A binder for this site on the large ribosomal subunit protein uL24 from Spirochaetota had to meet two kinds of chemistry at once. Small hydrophobic side chains and exposed glycines lay among lysines and arginines, whose long aliphatic stems end in positive charges. The binder was a nanobody (VHH), numbered sequentially along its chain, as was the target. All structures and outcomes here were predicted, not measured.

Target sequence: MKIRKNDEVIVVSGSDKGRRGKVLRVFPAKERVLVQGVNLIKKTVKKNQEYPNGTILEKEASIHISNVMLFCPKLNKGVRVEFFVDNEGNKKRKAKGSDYIFE

Starting nanobody: QVQLQESGGGLVQAGGSLRLSCAASGTTSDIYSMGWYRQAPGKERELVAGISFLDVINYADSVKSRFTISRDNAKNTVYLQMNSLKPEDTAVYYCAAVLFGPDMETYWGQGTQVTVSS

Predicted structure:
């Protein structure tokens, strides 16, 4: 999967278009990700010790990976990636159109 | 298609200030960000400052605290206020606009010369 936990991504479609955020979690089988500060939904929290009367909290809901691009800080924009194998046999991700290599 | 027109370059003494302007025209509704790059002779073009349509700002470390980027959304114009200029800031400064799209294409201005004399 081209997107990994802790990647910086930019949202390229939908109501959060243009937002940047860190990938909090990846769901490879569903091709979805949680992105910090993106697709915030309200969740009702039932009574518990922290909220004795319950409450409504905001949290990220997943979005499909087709709605995001990896953010390249060298180019200051979202980029497509190319895969390559380095001299040690490790699969790496390179920004298309740049020599920038993602972690 | 987007066209970019820079202005405000010139010759200035070290410690002085300049303000660059860049006006975008054409199909500007898809602009994700605008910003400034610079290229000194014999060096690669480098990012100086960028600002997104959501006002997310990035600066190169070498210009932080001295340069300020801002925009006037009504005019599709970005500004770069350059204070405390140093001879090392001498370069051609290029406006850039990044558009939403499959490849997030970057459009470039023609460049404006900034020369800082010691």
């Amino acid at each position: 999967m081209k997107i990994r936990k802790n990647d910086e991504v930019i949202v390229v479609s939908g109501s959060d278009k243009g937002r940047r955020g860190k990938v909090l979690r990846v769901f490879p089988a569903k091709e979805r990700v949680l992105v910090q500060g993106v697709n915030l939904i309200k969740k009702t929290v039932k009574k518990n010790q922290e909220y004795p009367n319950g409450t409504i909290l905001e949290k990220e809901a997943s979005i499909h990976i087709s709605n995001v691009m990896l953010f390249c800080p060298k180019l200051n924009k979202g980029v497509r990636v190319e895969f390559f194998v380095d001299n040690e046999g490790n699969k790496k991700r390179k920004a298309k159109g740049s020599d920038y290599i993602f972690e | 298609q987007v066209q970019l027109q820079e202005s405000g370059g010139g010759l200035v003494q070290a410690g002085g200030s300049l303000r660059l302007s860049c006006a975008a025209s054409g199909t500007t509704s898809d602009i994700y960000s605008m910003g400034w790059y610079r290229q000194a002779p014999g060096k690669e073009r480098e990012l100086v400052a960028g600002i997104s349509f959501l006002d997310v700002i990035n600066y190169a470390d070498s210009v932080k605290s001295r340069f300020t980027i801002s925009r006037d959304n009504a005019k599709n114009t970005v500004y770069l206020q350059m204070n405390s200029l140093k001879p090392e800031d001498t370069a051609v400064y290029y406006c850039a606009a990044v558009l939403f799209g499959p490849d997030m294409e970057t459009y470039w201005g023609q460049g404006t010369q900034v020369t800082v004399s010691s």

Each design was built on and compared with the reference, the best sequence up to that point, initially the starting nanobody. Mutated residues always belonged to the binder, and their contact partners to the target.

Design 1 combined N58I, V98D, F100W and M104A. In CDR2, Asn58 had hydrogen-bonded to target Asn76. In CDR3, Val98 had rested against Lys77, Phe100 against Lys17 and Gly18, and Met104 against Ile10, Met69, Lys77 and Gly78, with a backbone hydrogen bond to Lys77. These mutations appeared to leave predicted affinity far lower. No reliable pose emerged. Shrinking the widely engaged methionine may have left a cavity, but no mutation could be singled out.

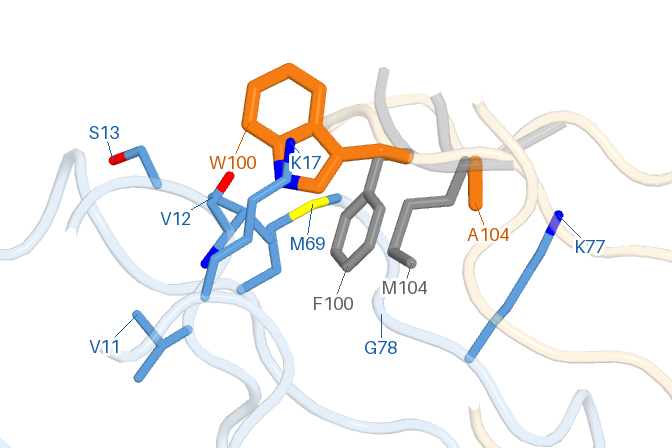
F100W and M104A overlaid on the earlier pose near target Val12, Lys17, Met69 and Lys77, with old side chains gray, new ones orange and target residues blue. The close-ups each come from a single predicted structure, whose polar contacts are dashed; only those that persist from model to model count as bonds in the text.

Design 2 paired V56E with F100L. Val56, in CDR2, had only grazed target Arg20, while Phe100 had covered Lys17 and Gly18. This pair was predicted to bind the target more loosely. Its placement was uncertain, so no salt bridge from Glu56 could be established. Leucine may have covered less surface than the flat phenyl ring.

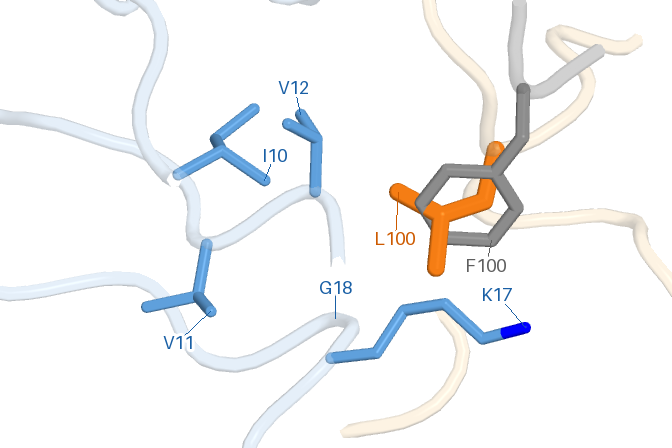
F100L beside target Val12, Lys17 and Gly18.

Design 3 carried Y32I, F53D, D103W and M104Y. Tyr32, in CDR1, had lain against target Ile10 and Gly18, and Phe53, in CDR2, against Gly18. Asp103, in CDR3, had formed a salt bridge with Arg80, and Met104 had spanned Ile10, Met69, Lys77 and Gly78. The variant was predicted to be much less able to bind. The complex could not be modelled with confidence; lost charge pairing and disturbed packing were both plausible causes.

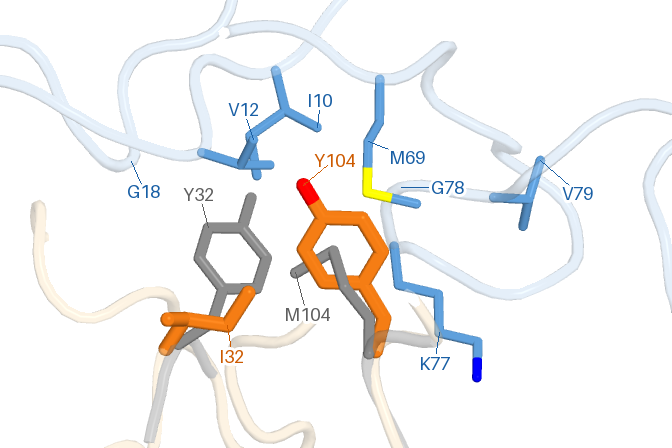
M104Y and Y32I overlaid on the earlier pose near target Ile10, Gly18, Met69 and Lys77.

Design 4 made the single mutation F53I, replacing the ring that had touched target Gly18. Following this change, the target was expected to be bound better, and the design became the reference. Ile53 held no persistent contact, but the binder's Phe100 now also reached target Val12. The smaller side chain may have let the neighboring loops settle more closely.

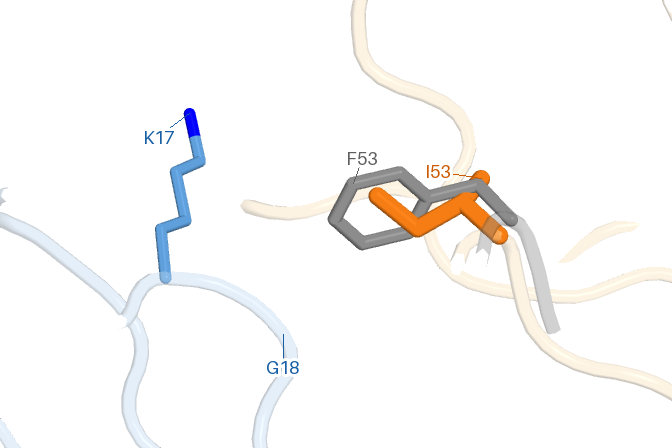
F53I beside target Lys17 and Gly18.

Design 5 introduced L54F, N58F, P102T and D103M. In CDR2, Leu54 had contacted target Gly18 and Arg19, and Asn58 had hydrogen-bonded to Arg20 and Asn76. In CDR3, Pro102 had made a backbone hydrogen bond to Arg80, the salt-bridge partner of Asp103. Placed in the reference, the set seemed highly unfavorable to predicted binding. No dependable pose was found, perhaps because hydrophobic groups had replaced polar partners of the target's arginines.

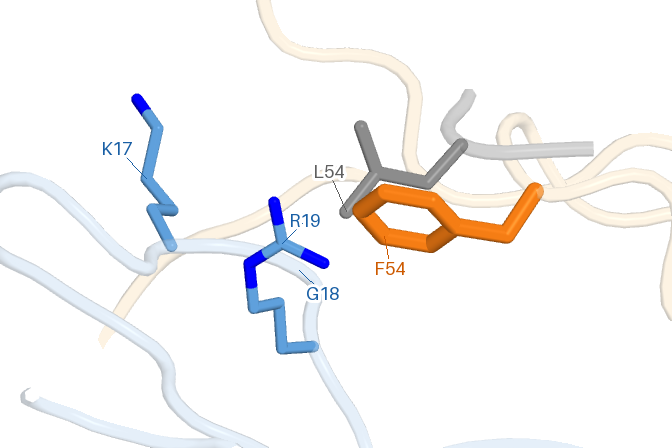
L54F beside target Lys17, Gly18 and Arg19.

Design 6 comprised L54M, V56L, P102R and T106D. Leu54 had rested on target Gly18 and Arg19, Val56 had brushed Arg20, the Pro102 backbone had bonded to Arg80, and Thr106, in CDR3, had hydrogen-bonded to Lys77. These mutations appeared to leave predicted affinity higher, and all were carried into the new reference. Met54 kept the leucine's contacts, Leu56 packed against Arg20, and Asp106 formed a salt bridge with Lys77. However, Arg102 brought a like charge close to Arg80, and the binder's framework Tyr37 lost its hydrogen bond to the backbone of target Leu75. The added packing and charge pairing probably outweighed these costs, although no contribution was isolated.

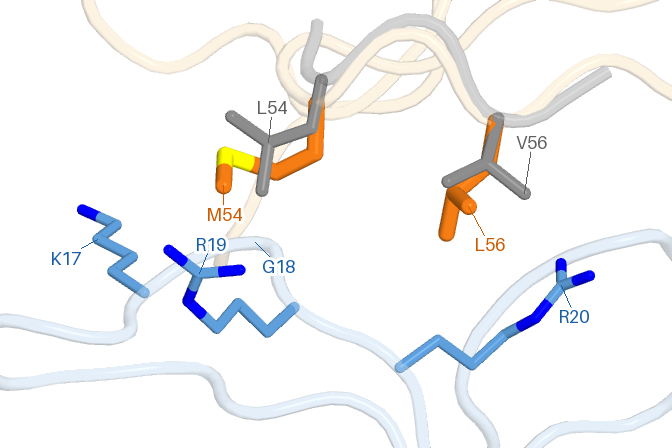
L54M and V56L beside target Gly18, Arg19 and Arg20.

Design 7 tested Y32L alone, at the tyrosine lying against target Ile10 and Gly18. With this mutation, the nanobody was predicted to bind far more loosely. Its orientation on the target became uncertain. Glycine leaves the backbone exposed, and a broad ring probably covered it in a way that branched leucine could not.

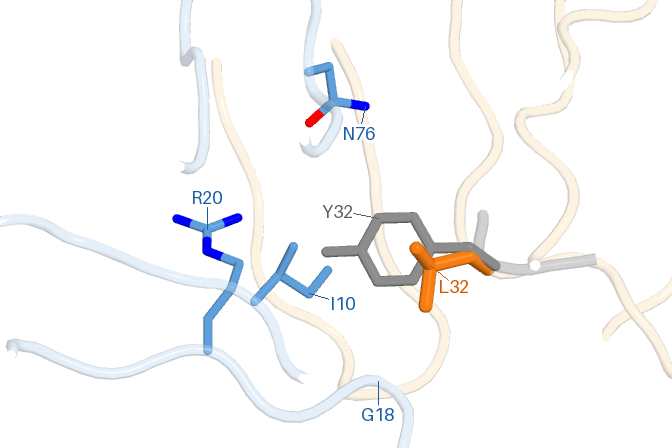
Y32L beside target Ile10, Gly18 and Arg20.

Design 8 joined Y32L to D103F, altering both the contact with target Ile10 and Gly18 and the salt bridge to Arg80. The variant was expected to be much less able to bind. It yielded no trustworthy pose. Because Y32L alone had already been so costly, little could be inferred about Phe103.

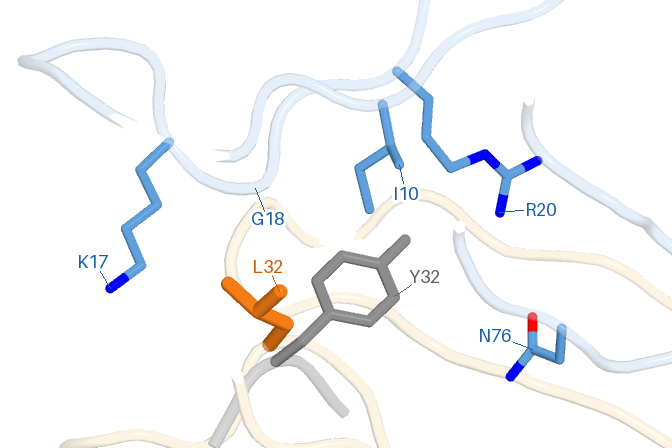
Y32L beside target Ile10, Lys17 and Gly18.

Design 9 carried D103P and E105L in CDR3. Asp103 had paired with target Arg80, whereas Glu105 had made no lasting contact. Following these mutations, the target was predicted to be bound far worse. The binding geometry was unresolved. Removing both carboxylates presumably weakened attraction to the basic site, and proline may also have distorted the loop.

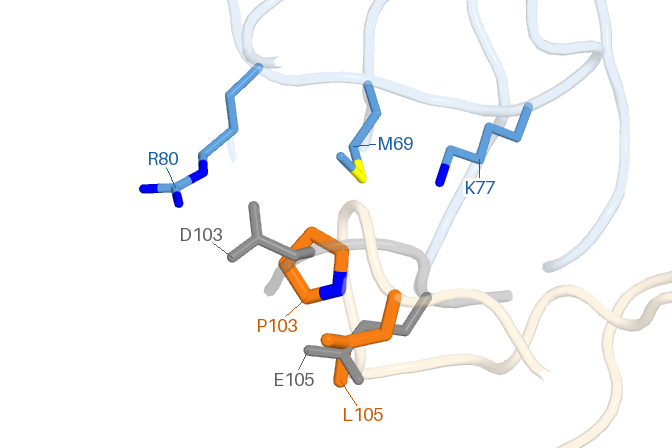
D103P and E105L overlaid on the earlier pose near target Met69, Lys77 and Arg80.

Design 10 combined Y32M, G101W, D103E and D106Y. Tyr32 had covered target Ile10 and Gly18, Gly101 in CDR3 had skimmed Met69, and Asp103 and Asp106 had formed salt bridges with Arg80 and Lys77, respectively. The combination seemed strongly unfavorable to computed binding. No arrangement was well supported. Loss of the tyrosine ring, crowding at position 101 or loss of the Lys77 pairing could each have masked any effect of the conservative D103E.

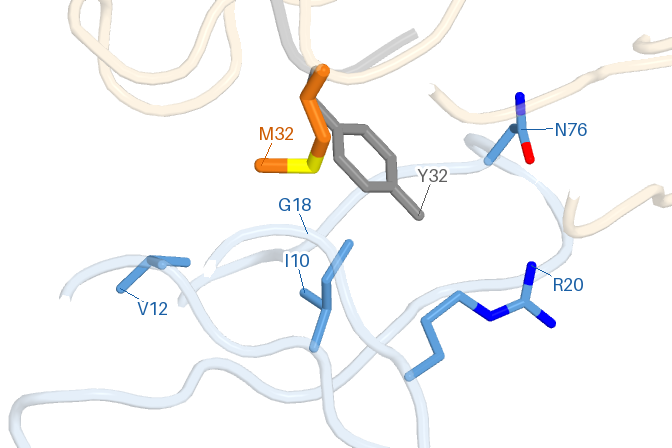
Y32M beside target Ile10, Val12 and Gly18.

Design 11 made only Y32Q, again at the contact with target Ile10 and Gly18. The mutation appeared to leave predicted affinity far lower. The nanobody could not be placed reliably. A polar amide had served no better than hydrophobic leucine, suggesting that tyrosine's size and flat shape mattered.

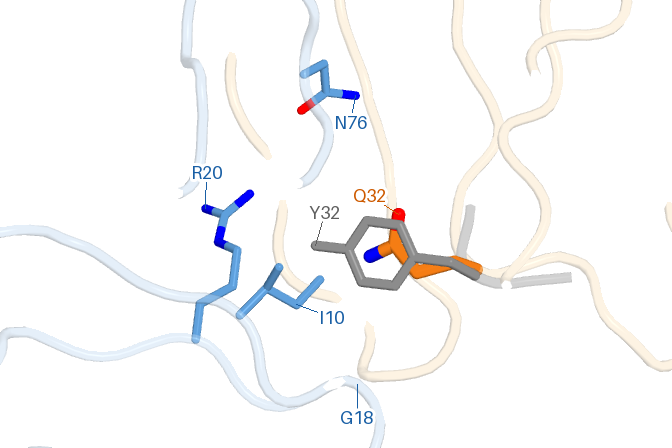
Y32Q beside target Ile10, Gly18 and Arg20.

Design 12 paired S52T with D103E. Ser52, in CDR2, had no regular partner on the target, and Asp103 had been paired with Arg80. This pair was predicted to bind more tightly, and the design became the reference. Thr52 likewise held no contact, while Glu103 packed against target Lys96 and formed its salt bridge there instead. The binder's Arg102 gained a backbone hydrogen bond to Arg80 and Met104 regained Ile10, although framework Leu47 left target Asn76. Glutamate's extra methylene plausibly brought Lys96 within reach, but an indirect contribution from Thr52 could not be excluded.

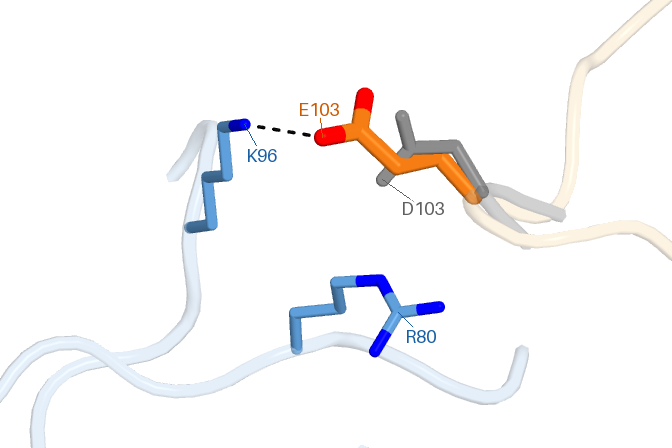
D103E beside target Arg80 and Lys96.

Design 13 tested F100L alone, where the ring had spanned target Val12, Lys17 and Gly18. The variant was predicted to be far less able to bind. It gave no credible pose. As at position 32, leucine apparently could not replace an aromatic face over Gly18, which may also have contributed to the result of design 2.

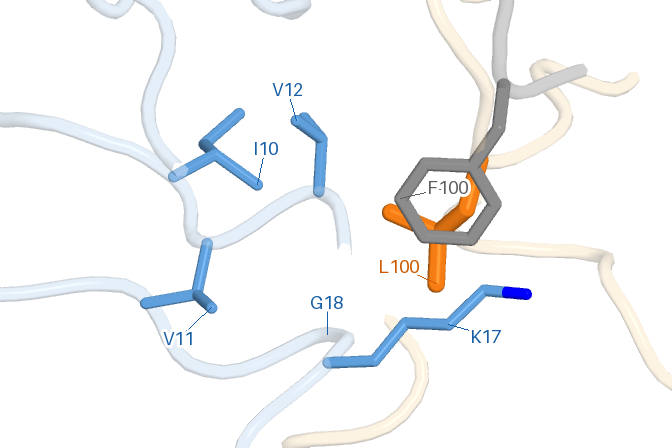
F100L beside target Val12, Lys17 and Gly18.

Design 14 carried N58S and E103I. Asn58 had by then only a marginal contact with target Asn76, while Glu103 had both packed and paired with Lys96. Following these mutations, the target was expected to be bound much worse. The modelled complex was unreliable. Loss of the salt bridge was the likelier cause, though the mutations were not separated.

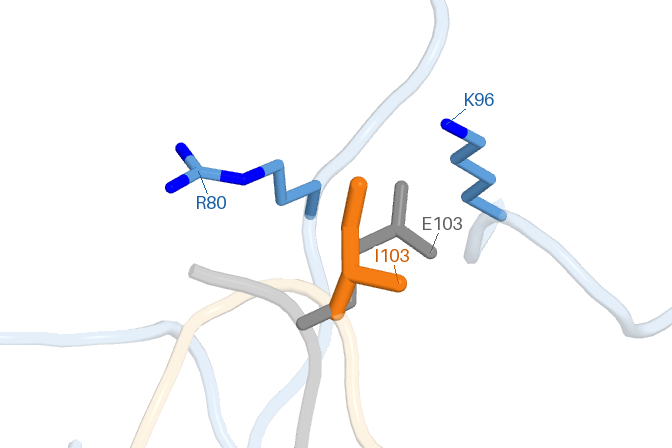
E103I overlaid on the earlier pose near target Arg80 and Lys96.

Design 15 combined M54S and D106M. Met54 had lain along target Gly18 and Arg19, and Asp106 had paired with Lys77. In the reference, these mutations seemed highly unfavorable to predicted binding. No clear binding mode remained. Serine was probably too short to preserve the packing, and methionine offered lysine no countercharge; either could have been responsible.

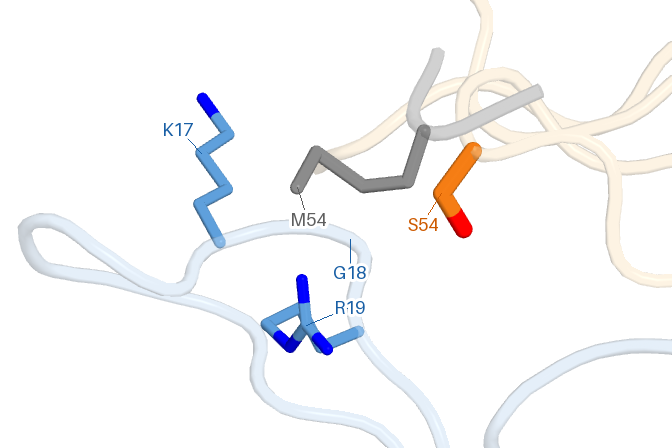
M54S beside target Lys17, Gly18 and Arg19.

Design 16 introduced Y32H and G101L. Tyr32 had covered target Ile10 and Gly18, and Gly101 had lightly touched Met69. The mutations appeared to leave computed affinity far lower. The pose was again doubtful. Histidine's smaller, more polar ring may have been an inadequate substitute, or leucine may have crowded a position suited to glycine.

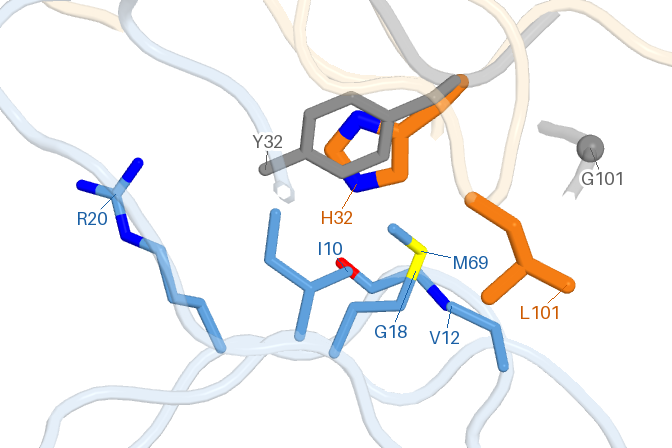
Y32H and G101L beside target Ile10, Gly18 and Met69.

Design 17 paired M54L with R102Y. Met54 had contacted target Gly18 and Arg19, and Arg102 had lain against Arg80 while hydrogen-bonding to it through the backbone. This pair was predicted to bind about as well as the reference, which was retained. Leu54 and Tyr102 reproduced those contacts, although the binder's Ile53 lost a contact with Gly18 that it had made in the reference. The similar hydrophobic bulk at position 54 and the backbone-mediated bond at position 102 probably explained the tolerance.

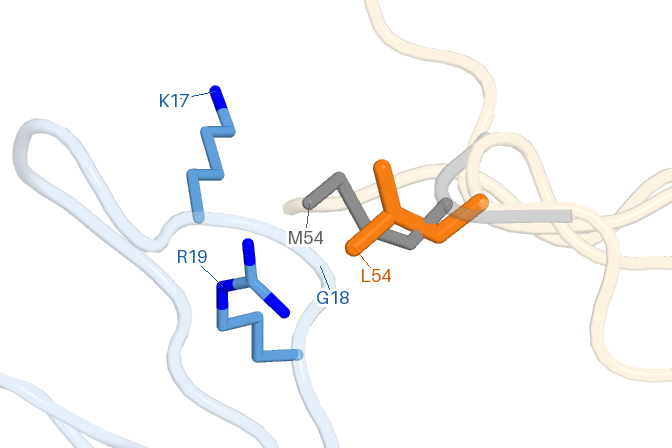
M54L beside target Lys17, Gly18 and Arg19.

Design 12 was the best overall, carrying S52T, F53I, L54M, V56L, P102R, D103E and T106D. Its predicted binding was far better than that of the starting nanobody, and its interface was modelled with confidence.

Final nanobody: QVQLQESGGGLVQAGGSLRLSCAASGTTSDIYSMGWYRQAPGKERELVAGITIMDLINYADSVKSRFTISRDNAKNTVYLQMNSLKPEDTAVYYCAAVLFGREMEDYWGQGTQVTVSS

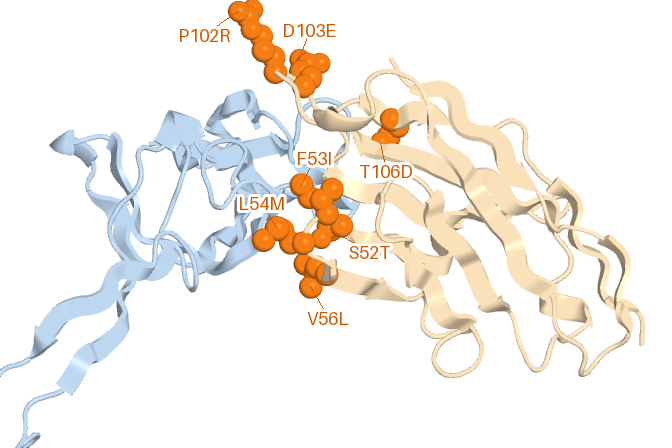
The whole final complex, with the target pale blue, the binder pale orange and side chains that differ from the start as orange spheres.

Overall, the predictions favored aromatic cover for the target's hydrophobic and glycine surface, with acidic partners for the flanking lysines. The clearest preferences were for binder Tyr32 over target Ile10 and Gly18, and binder Phe100 over Val12, Lys17 and Gly18. In CDR2, they favored isoleucine over phenylalanine at position 53, with methionine or leucine at 54 against target Arg19 and leucine at 56 against Arg20. In CDR3, the preferred design had Glu103 paired with target Lys96, Asp106 with Lys77, and Val98 and Met104 against that same lysine, the methionine also reaching Ile10, Met69 and Gly78. Position 102 accommodated arginine or tyrosine beside target Arg80.

The predictions argued most directly against leucine or glutamine at binder position 32 and leucine at position 100. Uncharged replacements for the acids at 103 and 106, bulk at Gly101 and changes to Asn58 or Met104 also appeared best avoided, although that evidence came only from combined mutations.